Redesigning an antibody against a Leucobacter MmcQ/YjbR protein

The target, an MmcQ/YjbR family DNA-binding protein from an unclassified Leucobacter: MTANTLRELITIPWLDELVVKLPGAVTFVKPEWDAYILAVGTKQFARLGEDGEGVPSITLKGDPHENEALRQAYPEVVPGYYSHKVHWNTIRFVPDATIPEERVRELIEHAYEIVFGSLSKKLQAELSRDSAT

The starting antibody Fv: VH: EVQLVESGGSVVQPGRALRLSCAASGITISNALNYWVRQAPGKGLEWLGVIVGRGSRTYYADSVKGRFTISRDNSKNTLYLQMNSLRIEDTAVYYCAKLEFVELLDDDLEEVWGQGTTVTVSS VL: QSVLTQPRSVSGSPGQSVTISCTGTSSDFGDDTLISWYQQHPGKAPKFMIYDTSKRASGVPDRFSGSKSGNTASLIISGLQAEDEADYYCSSARSLISAVFGGGTQLTVL

Predicted structure:
């Protein structure tokens, strides 16, 4: 066992570094849920928190077909814990998880692309031109 | 339990600078969506700008872009509005607000507002 | 950036229904736009009342409702009460990083 666990690798600072590269993406805390939320426009695309059993996890927007394929490939990937499970997967940060960190990063970026792509073309253009001052 | 309290409003001459504070209690403002709104006497509400995330990215309304700067100090749980080159039309009550999602995986939002602090720009 | 248009004032008698309108451009009222309503009593901060066009914020009586048709959003207050006398503002936000307010409507209860 030479690799770090998902729990050790997928952290709030790690997410912040990823999100800063995503046009218009924002992150914030929801203390009542002990959750770290990732959003673009007015819509959420990911949440770092715990599943219903208290297991650290990340929940991600995804395509229903691709979501199902991931669940077949990785036991730690389950239907999103909350409602609308077809469009959301939860990746549980269990000690024996095999999904690579790089794959998780790609899935977060894809969740962003799904939600960003659902926004109007005008809003997409506005968010692509935004910059911090 | 959750409160936002603005301070630092005063009477200043045109061209001067002023810094407003928004102290939060019962919540942590780091990693939050915080924005400023103002209301001129007898007028409506005007959104001024927002600070988001741990990276403290900021976005501004055109009316104040280049003159106003939003920042925060996580160790003091305090949001700031730095106002430079003040004009008579900047006279207003200034409010800070925090924006939160209502439900997980639901895109509904709610807001918590402070009580306001008054800035008067006059010669 | 445009200001949303609201009537300057509206009045009604106790028990009646009143509607406050908020008109913008198609940019202000797109499909992914957050439309909110605020109540402000004299000397007080605005109170968040309606979000996402028609949903009531916590603690808001069910006699307050909201809707949208085309480029006009509406706040409907049924069963009007004396305490409803206040200023009402709409807002429109296309994203979490920008917003615009209406000019406000003074509601008088006669």
């Amino acid at each position: 066992m030479t690799a770090n666990t998902l729990r050790e690798l997928i952290t709030i600072p790690w997410l912040d570094e990823l999100v800063v590269k995503l046009p218009g993406a924002v992150t914030f805390v929801k203390p009542e849920w002990d959750a770290y939320i990732l959003a673009v426009g007015t819509k959420q695309f990911a949440r770092l928190g715990e599943d219903g059993e208290g297991v650290p996890s990340i929940t991600l927007k995804g395509d229903p077909h691709e979501n199902e394929a991931l669940r077949q490939a990785y036991p730690e990937v389950v239907p999103g814990y909350y409602s609308h499970k077809v469009h959301w997967n939860t990746i549980r940060f269990v000690p024996d998880a095999t999904i690579p960190e790089e794959r998780v990063r790609e899935l977060i970026e894809h969740a962003y692309e799904i939600v960003f792509g659902s926004l109007s073309k005008k809003l997409q253009a506005e968010l692509s031109r935004d910059s911090a001052t | 339990e959750v409160q936002l309290v603005e301070s630092g409003g005063s009477v200043v001459q045109p061209g001067r600078a002023l810094r407003l504070s928004c102290a939060a209690s019962g919540i942590t403002i780091s990693n939050a969506l915080n924005y400023w709104v103002r209301q001129a006497p007898g007028k409506g509400l005007e959104w001024l700008g927002v600070i988001v995330g741990r990276g403290s990215r900021t976005y501004y309304a055109d009316s104040v872009k280049g003159r106003f700067t939003i920042s925060r100090d996580n160790s003091k749980n305090t949001l700031y509005l730095q106002m430079n080159s003040l004009r008579i039309e900047d006279t207003a009550v200034y409010y800070c607000a925090k924006l939160e999602f209502v439900e997980l995986l639901d895109d509904d939002l709610e807001e918590v507002w402070g009580q306001g602090t008054t800035v008067t720009v006059s010669s | 950036q445009s200001v949303l248009t609201q009537p300057r004032s509206v009045s009604g008698s106790p028990g009646q229904s009143v509607t406050i309108s908020c008109t913008g451009t198609s940019s202000d009222f797109g499909d992914d736009t957050l439309i909110s309503w605020y109540q402000q009593h004299p000397g007080k901060a605005p109170k968040f009342m309606i979000y996402d066009t028609s949903k009531r914020a916590s603690g808001v009586p069910d006699r307050f409702s909201g809707s949208k048709s085309g480029n006009t959003a509406s706040l409907i207050i049924s069963g009007l009460q004396a305490e409803d006398e206040a200023d009402y503002y709409c807002s429109s936000a296309r994203s979490l990083i920008s917003a615009v307010f209406g000019g406000g409507t003074q509601l008088t209860v006669l």

The site spans target strands carrying Phe28, Val29 and Lys30, a loop at Gly41 and Thr42, and helices presenting Asp16, Trp33 and Glu126. The heavy chain meets the strands, while the light chain reaches the loop and the Glu126 helix. Antibody residues are marked heavy or light and numbered sequentially along each chain; unmarked residues are the target's.

All structures and binding effects here are computed predictions, not measurements. Each trial modifies the incumbent, the best design so far, and is compared with it.

Problem: In trial 1, what does heavy R54K/Y59V with light L96P do?

Solution: The set is predicted to impair binding and is dropped. Heavy Arg54 packs on Ile12 and forms a salt bridge with Asp16, light Leu96 makes a backbone hydrogen bond with Gly41, and heavy Tyr59 only grazes Asp130. The variant has no reliable pose. Proline lacks a backbone NH and could disrupt the Gly41 pairing, but no change is isolated.

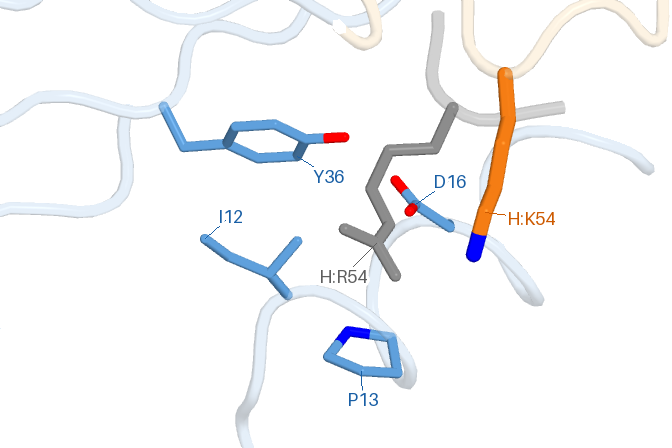
Heavy R54K on the earlier pose near Ile12 and Asp16, with the old side chain gray, the new orange and target residues blue. The close-ups each come from a single predicted structure, whose polar contacts are dashed; the text goes by what most predictions agree on, which may be fewer bonds.

Problem: How does heavy T58S with light I97F fare in trial 2?

Solution: Predicted binding is essentially unchanged, so the incumbent stays. Both original residues are peripheral. Heavy Ser58 finds no lasting partner, and light Phe97 packs on Gly24 and Leu127. Elsewhere, heavy Leu109 replaces light Leu34 against Thr42, so the gains may be offset.

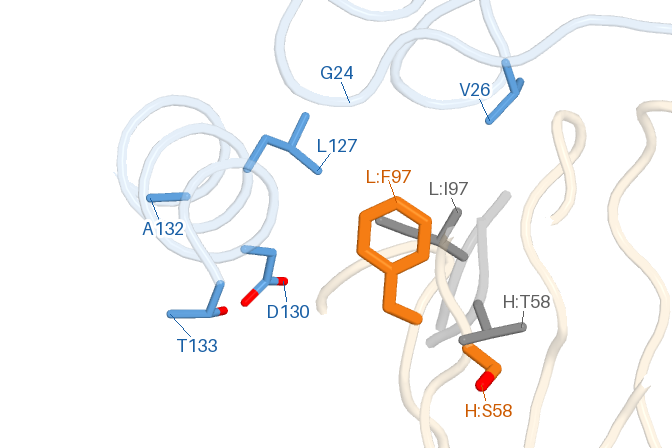
Light I97F and heavy T58S near Gly24, Leu127 and Thr133.

Problem: What follows from trial 3, heavy N31F/D107W with light S95D?

Solution: This variant is predicted to bind much more weakly and is discarded. Heavy Asn31 pairs backbones with Val29, heavy Asp107 hydrogen-bonds to the Gln44 backbone, and light Ser95 lies against Gly41. Large rings and a new charge may not suit these close approaches, though without a dependable pose the cause stays open.

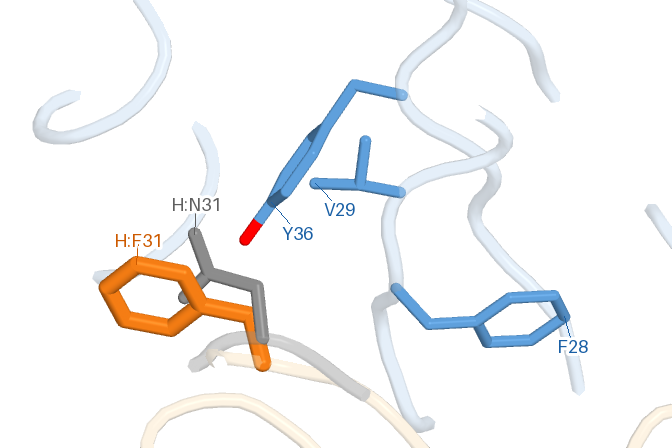
Heavy N31F on the earlier pose near Phe28, Val29 and Tyr36.

Problem: What is the effect of heavy F101L/E110M in trial 4?

Solution: The pair is predicted to stabilize the complex greatly and becomes the incumbent. Heavy Phe101 packed on Phe28, Ile37, Ala39 and Gln44, yet its replacement only brushes Thr42. Heavy position 110 goes from no stable contact to skimming Glu32.

The pose shifts. Heavy Ile27 gains Pro31 and heavy Lys98 forms a salt bridge with Glu32, despite nearing the like-charged Lys30, while heavy Leu104 leaves Arg47 and Tyr82. The benefit may come from this reseating, perhaps helped by removing an acid near Glu32, but neither change can be credited alone.

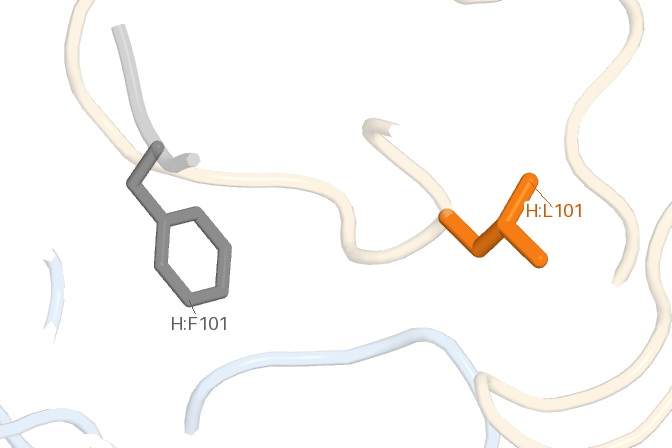
Heavy F101L, with the old binder laid onto the new pose and no target residue close enough to draw.

Problem: Trial 5 makes light D32V alone. What happens?

Solution: It is predicted to impair binding severely and is not kept. Light Asp32 hydrogen-bonds to Ser120, bonds through its backbone to Thr42 and packs on Leu123. The variant cannot be placed with confidence. Valine has no polar side chain to offer Ser120, which probably costs the light chain an anchor.

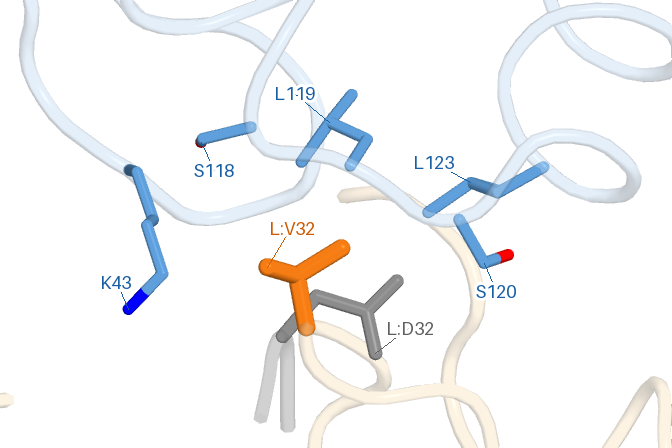
Light D32V near Leu119, Ser120 and Leu123.

Problem: How does heavy L33I/D107N compare in trial 6?

Solution: The pair is predicted to destabilize the complex sharply, and the incumbent stands. Heavy Ile33 still packs on Phe28, and heavy Asn107 hydrogen-bonds to Gln44 where the aspartate now has no regular partner. But the pose moves, separating heavy Ile27 from Pro31 and heavy Lys98 from Glu32. Losing those contacts may outweigh the new bond.

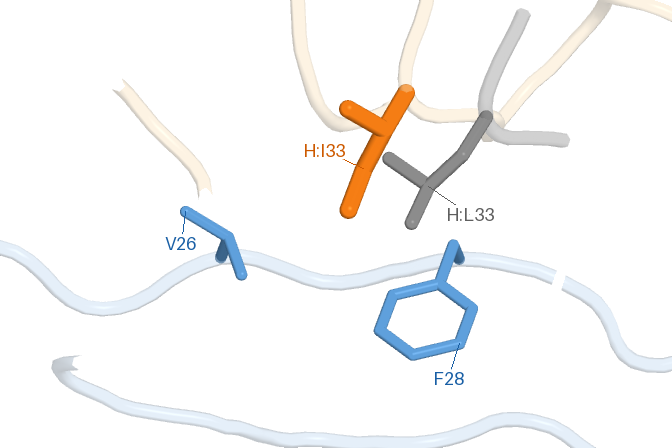
Heavy L33I near Val26 and Phe28.

Problem: What does heavy S30R/L105M bring in trial 7?

Solution: Predicted binding hardly moves, and neither change is retained. Heavy Arg30 grazes Val29 just as serine does. Heavy Met105 keeps the leucine's packing on Trp88 and adds Ser83, apparently an even exchange of hydrophobic side chains.

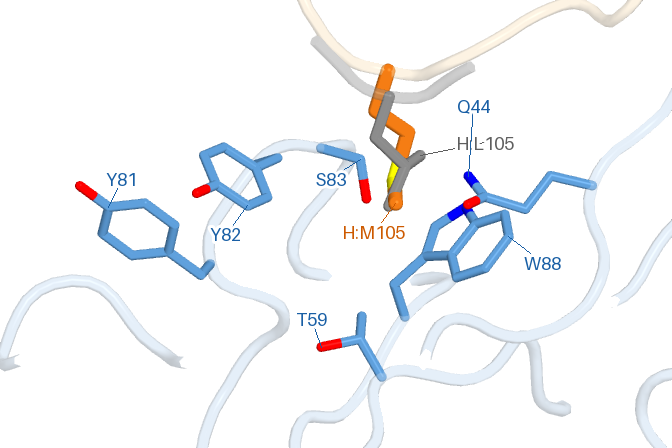
Heavy L105M near Ser83 and Trp88.

Problem: Where does light S95V lead in trial 8?

Solution: The change is predicted to improve binding and is carried forward. Valine packs on Gly41 as serine did. Elsewhere, light Asp32 gains Leu119 and heavy Val102 loses Lys43. These contacts explain little, though a small nonpolar group may suit a spot bordered by Leu123 and Leu127.

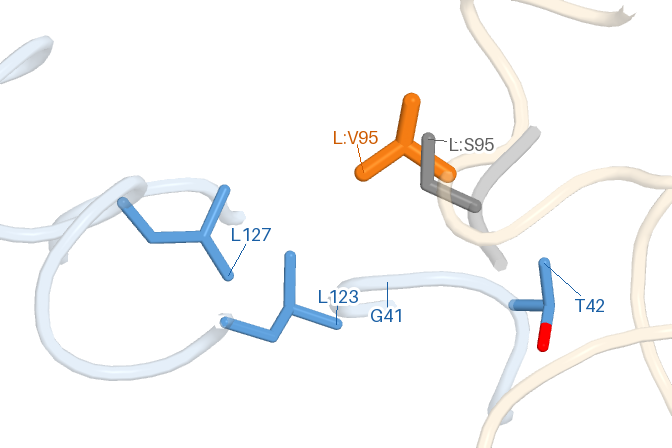
Light S95V near Gly41, Thr42, Leu123 and Leu127.

Problem: What does heavy D106Y do in trial 9?

Solution: It is predicted to leave binding about the same and is set aside. Heavy Asp106 packs on Trp33 and forms a salt bridge with Arg47. Tyrosine keeps Trp33 and trades the bridge for Tyr82, so aromatic packing seems to pay for the lost charge pair.

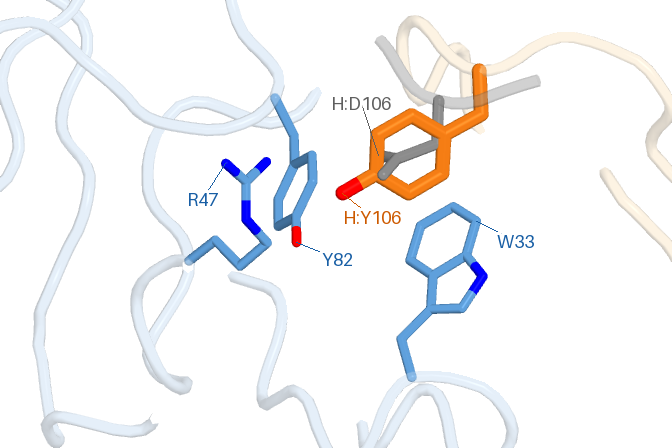
Heavy D106Y near Trp33, Arg47 and Tyr82.

Problem: And heavy N31G/A32L/D106Y in trial 10?

Solution: The complex is predicted to be about as stable, so the incumbent remains. Heavy Gly31 loses side-chain packing on Val29 but keeps the backbone bond. Heavy Leu32 packs on Val29 and Pro31, which alanine only skims, and heavy Tyr106 repeats its trade. Heavy Leu104 loses Lys30 and heavy Leu109 loses Trp33, perhaps canceling any gain.

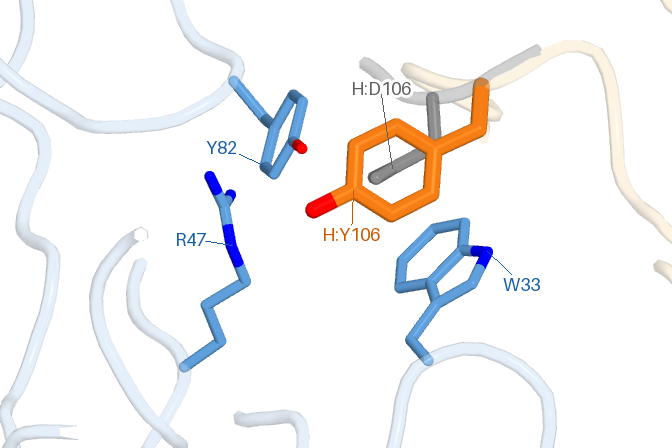
Heavy D106Y near Trp33, Arg47 and Tyr82.

Problem: What comes of heavy N31D/E103V with light R94L in trial 11?

Solution: The variant is predicted to bind far more weakly and is dropped. In a different pose, heavy Asp31 packs on Phe28 without the Val29 backbone bond. Heavy Val103 lacks the glutamate's backbone bond with Thr42 and salt bridge with Lys43. Light Leu94 packs on Lys122, Leu123 and Glu126 but cannot reproduce arginine's bridge to Glu126. Together, these polar links probably help position the antibody.

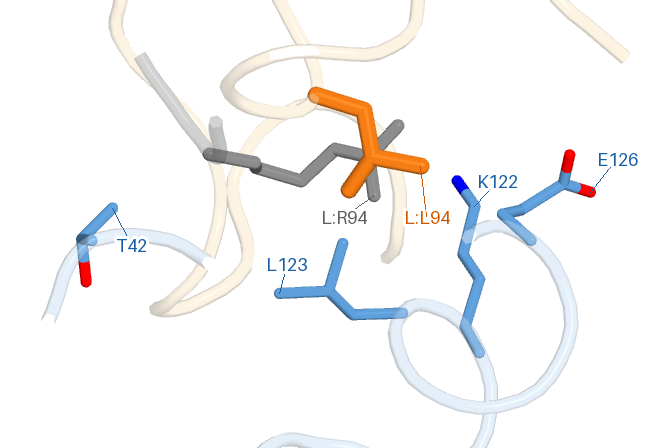
Light R94L near Lys122, Leu123 and Glu126.

Problem: How does trial 12, heavy A32L/V102L/L109A, turn out?

Solution: These changes are predicted to stabilize the complex and enter the incumbent. Heavy Leu32 again covers Val29 and Pro31. Heavy Val102 packed only on Phe28, whereas leucine also reaches Trp33, Ile37, Lys43 and Gln44. Heavy Ala109 gives up Trp33, possibly making room. Better filling of this largely hydrophobic patch is a plausible explanation, though the changes are not separated.

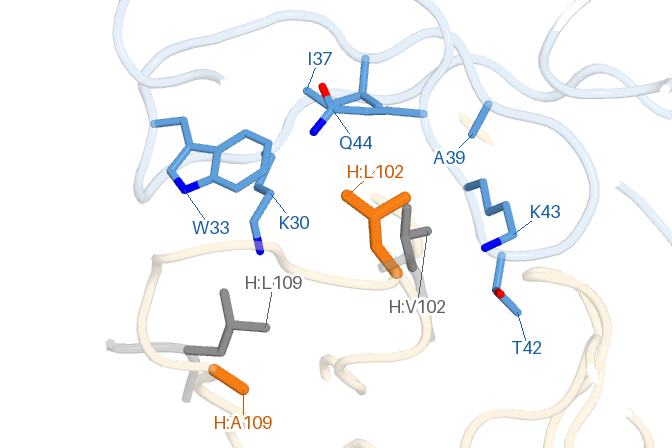
Heavy V102L/L109A near Trp33, Ile37, Lys43 and Gln44.

Problem: What about heavy L105E in trial 13?

Solution: No real difference in binding is predicted, and leucine stays. In this incumbent, heavy Leu105 has no persistent contact, and glutamate merely approaches Ser83 and His84. With methionine also tolerated, the position seems to contribute little.

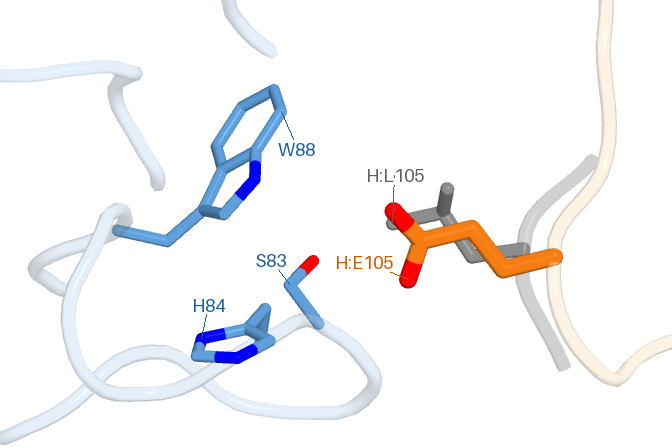
Heavy L105E near Ser83, His84 and Trp88.

Problem: What does heavy L33R do in trial 14?

Solution: The change is predicted to destabilize the complex heavily and is discarded. Heavy Leu33 packs on Phe28, and with arginine no credible pose emerges. A long, charged side chain likely fits poorly against the nonpolar Phe28 and Val26.

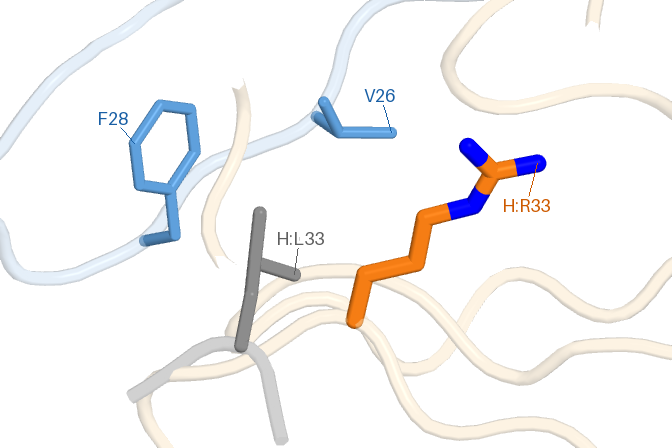
Heavy L33R near Val26 and Phe28.

Problem: How does heavy N31G/G55R with light F29I fare in trial 15?

Solution: This design is predicted to bind more tightly and becomes the incumbent. Heavy Gly31 preserves the Val29 backbone bond. Heavy Arg55 comes to the edge of Asp16, Glu17 and Val20, which glycine did not reach, while light position 29 stays off the target. Heavy Arg54 also gains packing on Ile12 and Tyr36. Extra positive charge near the acidic helix may help, but no change is tested alone.

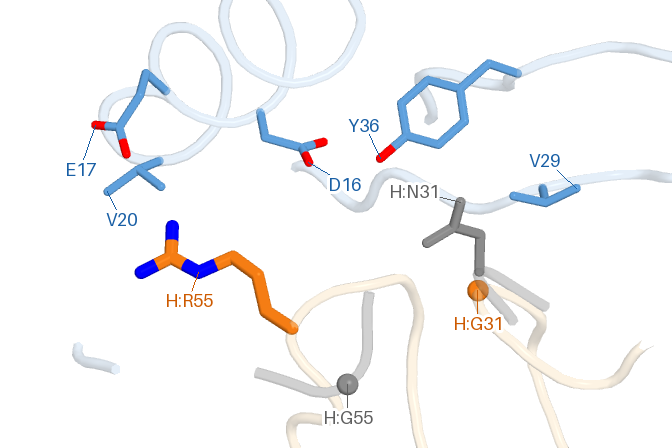
Heavy N31G/G55R near Asp16, Glu17, Val20 and Val29.

Problem: What results from heavy R54N/L105W with light V95W in trial 16?

Solution: The set is predicted to impair binding greatly and is not adopted. Heavy Arg54 bridges to Asp16 and packs on Ile12 and Tyr36, heavy Leu105 rests on Trp88, and light Val95 sits loosely by Gly41. No trustworthy pose remains. Asparagine cannot form the salt bridge, and either tryptophan could crowd the interface.

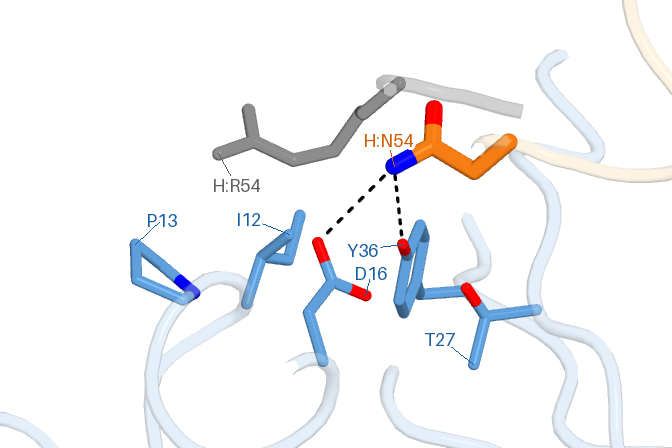
Heavy R54N near Ile12, Asp16 and Tyr36.

The overall best comes from trial 15 and carries heavy N31G/A32L/G55R/F101L/V102L/L109A/E110M with light F29I/S95V. It has a confidently modelled interface and is predicted to bind much more tightly than the start.

Its sequence: VH: EVQLVESGGSVVQPGRALRLSCAASGITISGLLNYWVRQAPGKGLEWLGVIVGRRSRTYYADSVKGRFTISRDNSKNTLYLQMNSLRIEDTAVYYCAKLELLELLDDDAMEVWGQGTTVTVSS VL: QSVLTQPRSVSGSPGQSVTISCTGTSSDIGDDTLISWYQQHPGKAPKFMIYDTSKRASGVPDRFSGSKSGNTASLIISGLQAEDEADYYCSSARVLISAVFGGGTQLTVL

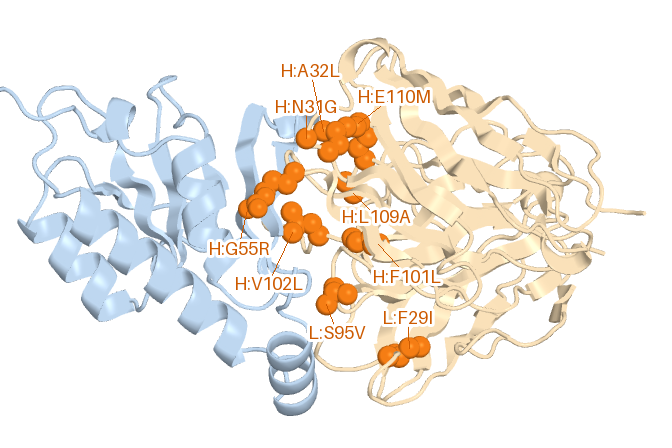
The final complex, target pale blue and antibody pale orange, with side chains that differ from the start as orange spheres.

For this target, the predictions favor medium-sized nonpolar side chains at the center: heavy Leu33 on Phe28, heavy Leu102 among Phe28, Trp33 and Ile37, and heavy Ile27 and Leu32 on Pro31. They also favor a small hydrophobic residue at light 95, and backbone pairing from heavy 31 to Val29, heavy 103 to Thr42 and light 96 to Gly41.

Around that center, the favored design matches charges: heavy Arg54 with Asp16, heavy Lys98 with Glu32, heavy Glu100 with Lys30, heavy Asp107 with Arg47, and light Arg94 with Glu126. Light Asp32 supplies hydrogen bonding to Ser120. Heavy 105 and 106 appear more forgiving.

The clearest things to avoid are arginine at heavy 33 and valine at light 32, each predicted to be very costly alone. Replacing heavy Arg54, stripping polar links or putting tryptophan at light 95 also looks risky, although that evidence comes only from combined changes.